Q: The target is a DUF4376 domain-containing protein: MTQRYKIQNENTKEVLIAIGEDIEWFEAMGYTEVGEVEQAYDGRYYVAGYEPEIPDEELEARHLAEAKRERAEQVGAILVEVDGMVFDGGERAQTRMGNAIRAAEISGLSSFDWVLANDEVATVTLEQLKEAFAKSVGTMCELWPRPYERA

The starting minibinder is: GKYYIEASILKKGKKGKRKKPTFSKKDIKKLKKYGAINPKVVFIEKNEDEDGDEYYEYQYIIELDKNPDSEEDRKKLKKVVKLLFEIMRNQ

The two are predicted to dock like this:
Amino acid sequence: MTQRYKIQNENTKEVLIAIGEDIEWFEAMGYTEVGEVEQAYDGRYYVAGYEPEIPDEELEARHLAEAKRERAEQVGAILVEVDGMVFDGGERAQTRMGNAIRAAEISGLSSFDWVLANDEVATVTLEQLKEAFAKSVGTMCELWPRPYERA
Amino acid sequence: GKYYIEASILKKGKKGKRKKPTFSKKDIKKLKKYGAINPKVVFIEKNEDEDGDEYYEYQYIIELDKNPDSEEDRKKLKKVVKLLFEIMRNQ
């Protein structure tokens, strides 16, 4: 009858599985059966109560990565309102606004057709686009440092 | 064979970067010196944790050609087990 046994490293308390027919085989090797086993942060299994603690560096890295993910979602969802119109204000939208503003100042254009957050096309003035851009950048400035602020 | 050692390890994915655990050629030679057969690492499954991070379960598998029935063969098996722990620790 094939049997499965948990075998520990007595020094590290790490656990592996040995598979064979006879309990006498394992006892002859000097291994003792282990009880409860827990998985540690490193993906390895240890005798319960002996798993190594997650290093502060790893914990800080995990927290930062999560906070950056949250920031990316919030930045991507930026919406700003100018004169009853709602603009997309995320990074891609900010790039388009900045380019359009710069081009208009060079060429002397004072108004443009623009696609709003609700997918409607509106004629917007240069001043309205500048305000939408300024509001979008302002919101992003509030969000950008958040992952680095106190946990 | 019907005698083998298996040991599971989870590897967490980081920024789309993954390092598959392996047996090196040097480690394979050492294991075979002690009577191990066909040491390999197999992929078991992919899972996600609560934060959406991916992790991958791998299994080290080392076969044995027979039940070690002499004290000398059992000493060799203990060396295989010890070496497997060392290999896993270095991953």

A: All structures and binding outcomes here are predictions from a modeled interface, not measurements.

Q: Is L77F bad news for the binder?

A: No, it's predicted to be good news, and this mutant becomes the running best. In the binder's second helix, L77 rests against target W25 and M29. Phenylalanine keeps both and also reaches target I7 and Y31, although binder L64 loses target W25. The larger ring probably fills this hydrophobic patch more fully.

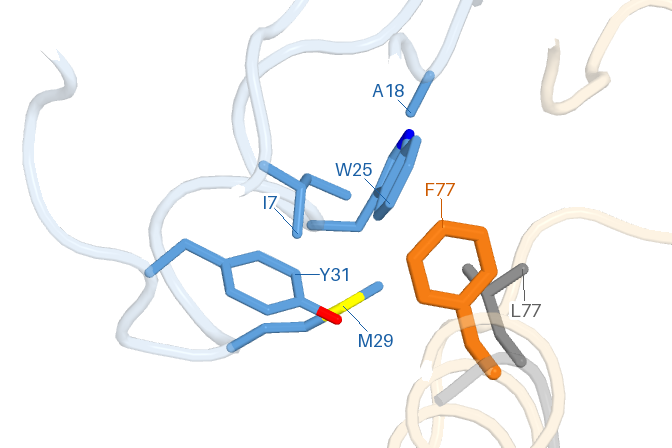
L77F among target I7, A18, W25, M29 and Y31, with the old side chain gray, the new one orange and target residues blue. The close-ups each come from a single predicted structure, whose polar contacts are dashed; the discussion ignores those that don't recur across predictions.

Q: What is the expected outcome of I9P?

A: Probably unchanged binding, so I9 stays. This first-strand residue only grazes target D42, G43 and R44, and proline grazes just G43. There may be little contact to lose.

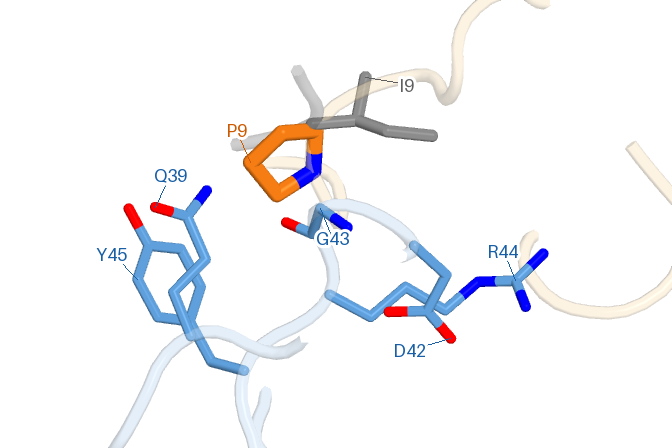
I9P beside target D42, G43 and R44.

Q: Would M88Q bind better or worse than the running best?

A: Neither; it's predicted to be about the same, and M88 stays. The second-helix methionine has a backbone hydrogen bond to target R44, whereas glutamine lies against that residue. Binder R89 picks up a backbone bond to it, perhaps compensating.

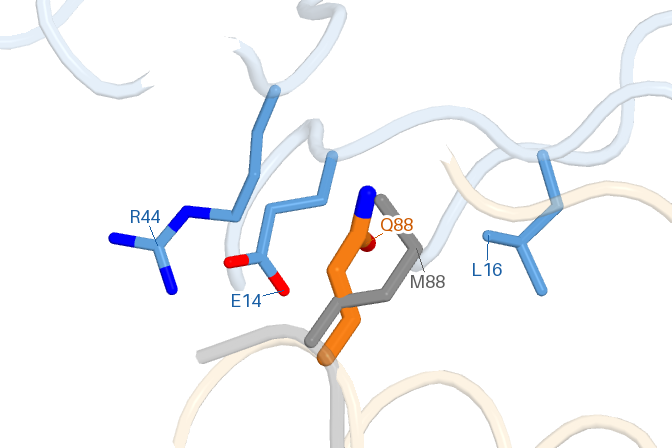
M88Q near target E14, L16 and R44.

Q: How would you rate F85A+Q91T?

A: Very harmful, most likely, so it's dropped. F85, in the second helix, nestles against target I7, Q8, N9, E14, V15 and L16, while the binder's terminal Q91 only brushes target R44. The mutant can't be placed reliably on the target. Losing the ring is the likelier cause, but the pair doesn't isolate it.

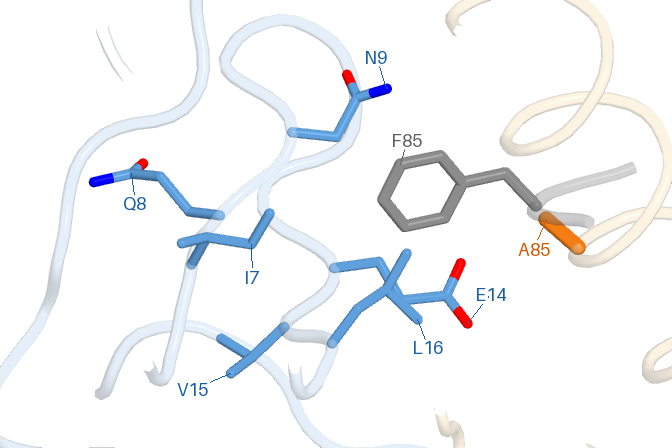
F85A with target I7, Q8, N9, E14, V15 and L16.

Q: If we introduce K12I+F85M, should we expect improvement?

A: No, expect a steep decline; neither is kept. Isoleucine removes the charge behind first-strand K12's salt bridge to target E58, and flexible methionine may be a poor substitute for F85's flat ring. With no dependable model of the complex, the blame can't be divided.

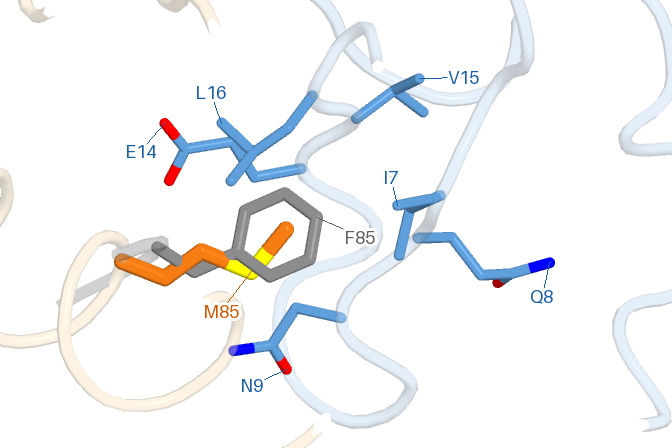
F85M with target I7, Q8, N9, E14, V15 and L16.

Q: Is S8T+D51E an upgrade?

A: Yes, a predicted upgrade, and both changes carry forward. On the first strand, threonine sits against target Y45 as serine does. At loop position 51, a backbone hydrogen bond to target R69 gives way to a salt bridge, despite the like charge of target E66 nearby. Glutamate's reach or threonine's liking for strands could explain the gain.

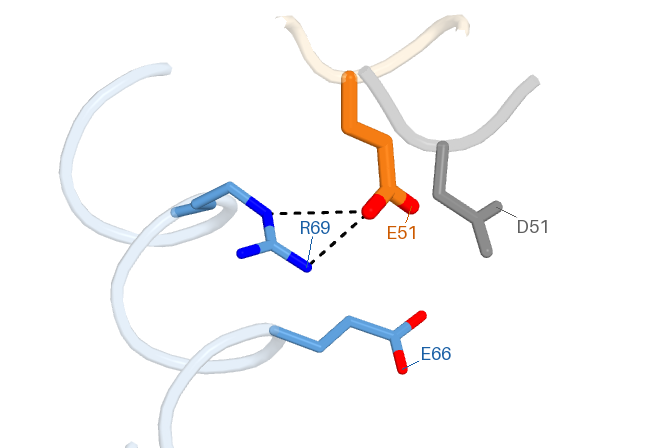
D51E near target E66 and R69, with the old binder overlaid on the new pose.

Q: Is D53E+F77L bad news for binding?

A: Yes, the prediction is bad news, and both are discarded. Third-strand D53 forms a salt bridge with target R69, which glutamate hardly touches. Leucine at 77 gives up target I7 and Y31. Undoing the earlier gain probably hurts, and the lost bridge may too.

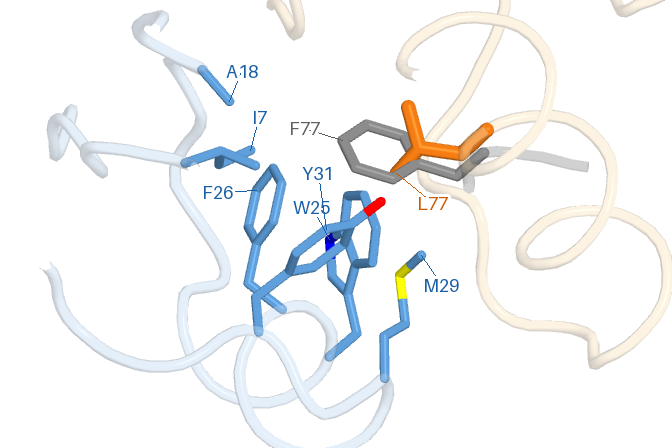
F77L among target I7, W25, M29 and Y31.

Q: What should we expect from K78V+N90Q?

A: Probably diminished binding, so the running best stands. Both sit in the second helix. K78 lies along target M29 and hydrogen-bonds to its backbone, which valine's side chain cannot do. Binder R74 also loses target A28. Position 90 has no lasting target contact either way, so suspicion falls on K78V.

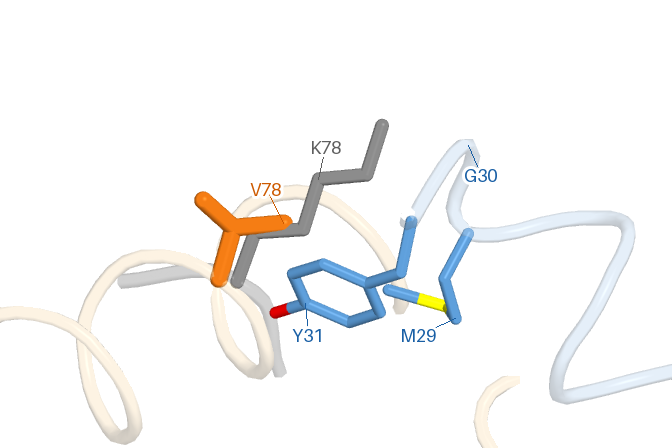
K78V beside target M29, G30 and Y31.

Q: Would E51N+F85V bind better or worse than the running best?

A: Far worse, by prediction, and neither is kept. Asparagine lacks the charge that pairs E51 with target R69, and valine is probably too small to cover F85's patch. No trustworthy bound arrangement emerges, so the new contacts are unknown.

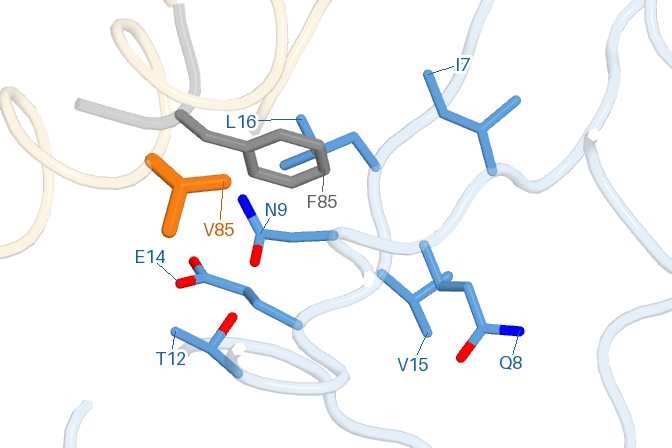
F85V with target I7, Q8, N9, E14, V15 and L16.

Q: How does Y3I rate?

A: Beneficial, most likely, and it joins the running best. The first-strand tyrosine touches target G20, E21 and W25, while isoleucine keeps only W25. Binder E51 gains contact with target E66, but other contacts go, including binder E6's salt bridge to target R4. The contacts don't explain the improvement.

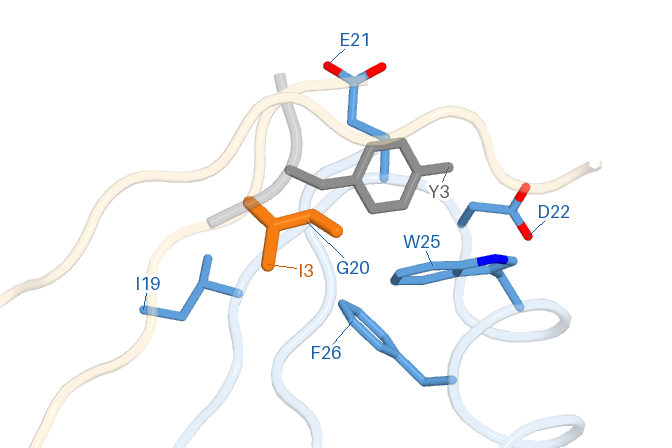
Y3I near target G20, E21 and W25.

Q: Should we expect A7S to improve the binder?

A: No, expect a decline, so A7 stays. This first-strand alanine skims target L16, and serine skims both V15 and L16. A hydroxyl may be unwelcome beside those nonpolar side chains.

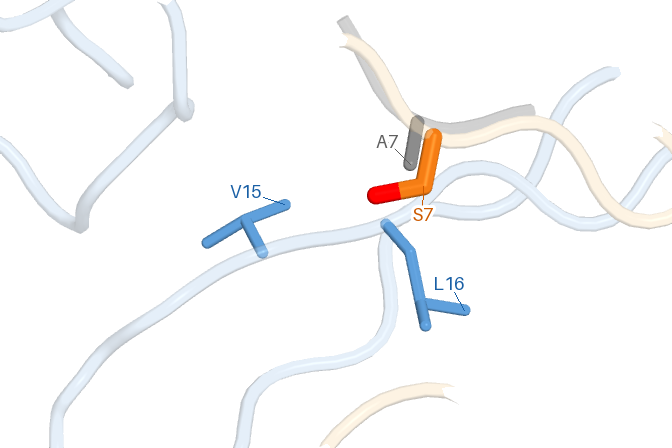
A7S beside target V15 and L16.

Q: Is L10Q+N67R an upgrade?

A: No, a predicted downgrade, and it's set aside. First-strand L10 rests on target D42 and G43, with a backbone-to-backbone hydrogen bond to D42. Glutamine retains only the G43 contact. At loop position 67, asparagine just brushes target W25, while arginine leans on it and forms a salt bridge with target D22. The loss at 10 may outweigh that gain.

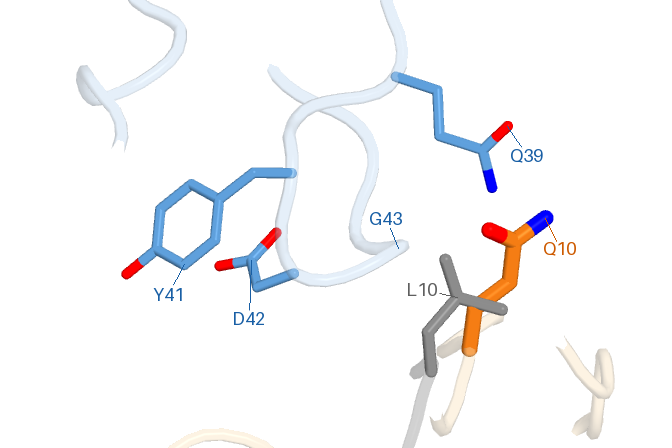
L10Q near target Q39, Y41, D42 and G43.

Q: Would N67E be bad news?

A: No, it's predicted to be neither good nor bad, and N67 stays. Glutamate settles against target W25 and hydrogen-bonds to the backbone of target E21 and D22. Repulsion from D22's negative charge may cancel the benefit.

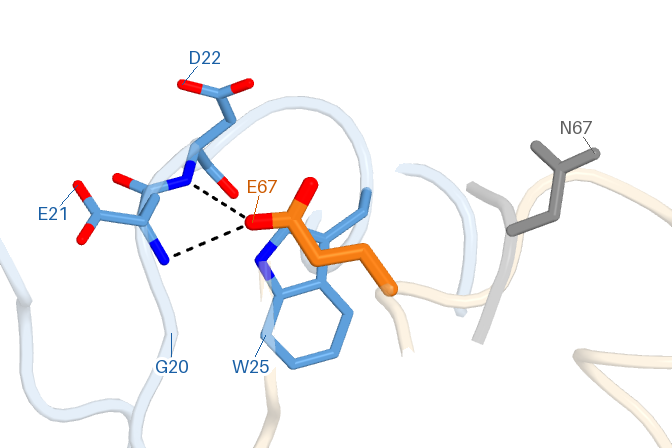
N67E near target E21, D22 and W25, with the old binder overlaid on the new pose.

Q: What is the expected outcome of L10I?

A: Probably unchanged binding, so L10 remains. Isoleucine preserves the backbone bond to target D42 and the fit against D42 and G43. Either branched hydrophobic side chain seems to serve.

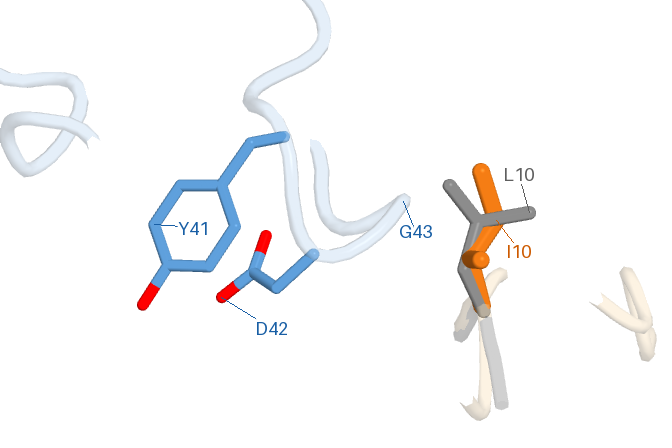
L10I beside target Y41, D42 and G43, with the old binder overlaid on the new pose.

Q: Would F85Q bind better or worse than the running best?

A: Much worse in the prediction, so F85 stays. Glutamine hydrogen-bonds to target N9 and still meets E14 and L16, but loses I7 and Q8. Binder L10 also loses its hold on target D42 and G43. This mutant isolates position 85 and, in line with the alanine, methionine and valine mutants, suggests that the site needs a broad aromatic surface.

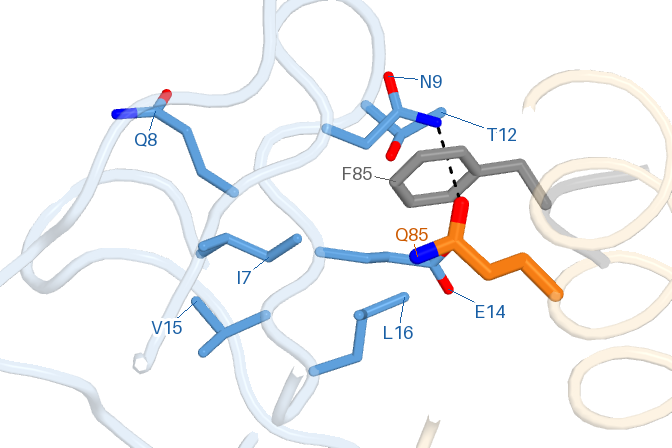
F85Q among target I7, Q8, N9, E14 and L16.

Q: How would you rate E6K?

A: Neutral, most likely, and E6 is retained. Both residues touch target I19 and pair backbones with target I17. That strand pairing doesn't depend on charge, and the salt bridge to target R4 is already absent, which may be why the reversal is tolerated.

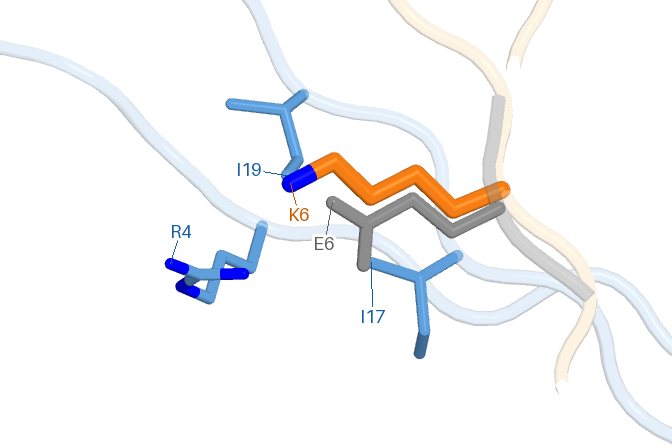
E6K near target R4, I17 and I19.

Q: If we introduce K78E, should the binder improve?

A: No, expect a decline; K78 stays. Glutamate still lies against target M29 but cannot donate lysine's hydrogen bond to its backbone. Valine lacks that bond too, which suggests it matters.

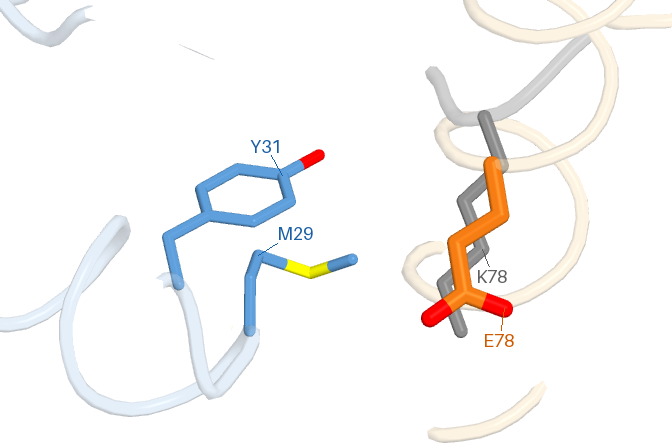
K78E beside target M29 and Y31.

Q: Is I9Q an upgrade?

A: No, a predicted downgrade, so it's left out. In the running best, I9 now rests against target R44. Glutamine only grazes target G43 and R44, and binder L10 loses its backbone bond to target D42. Since proline is tolerated in an earlier design, the trouble may be a polar side chain unsettling this stretch.

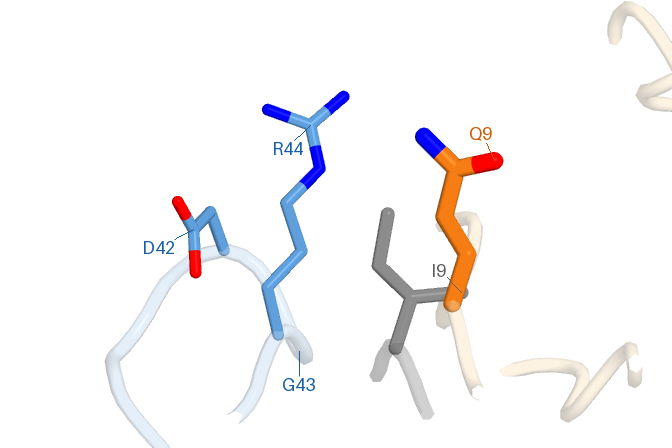
I9Q beside target D42, G43 and R44.

Q: Which design is best overall?

A: The one carrying Y3I+S8T+D51E+L77F. It's predicted to bind far better than the start, with a confidently modeled interface: GKIYIEATILKKGKKGKRKKPTFSKKDIKKLKKYGAINPKVVFIEKNEDEEGDEYYEYQYIIELDKNPDSEEDRKKFKKVVKLLFEIMRNQ

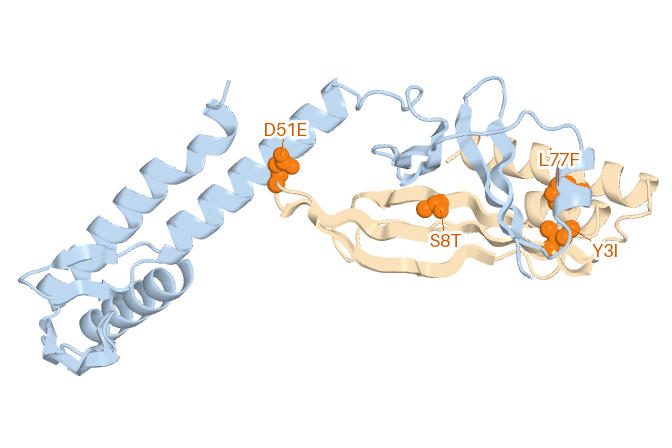
The final complex, with the target pale blue, the binder pale orange and side chains that differ from the start as orange spheres.

Q: What does this target want from a binder?

A: The predictions favor two aromatic rings on the binder's second helix: F77 against target I7, W25, M29 and Y31, and F85 against target I7, Q8, N9, E14 and L16. Between them, they favor lysine at 78, donating a hydrogen bond to the backbone of target M29.

Along the first strand, they favor backbone pairing from binder positions 4, 6 and 10 to target I19, I17 and D42. Isoleucine suits position 3, nonpolar side chains suit 7, 9 and 10, and 6 accepts either charge. Binder T8 and E51 are favored as a pair, though E51's salt bridge is absent from the final model. Binder K12 and D53 bridge to target E58 and R69, but neither is changed alone.

The predictions argue against polar replacements at 7 and 9, probably also at 10, against giving up the hydrogen bond at 78, and above all against removing the ring at 85.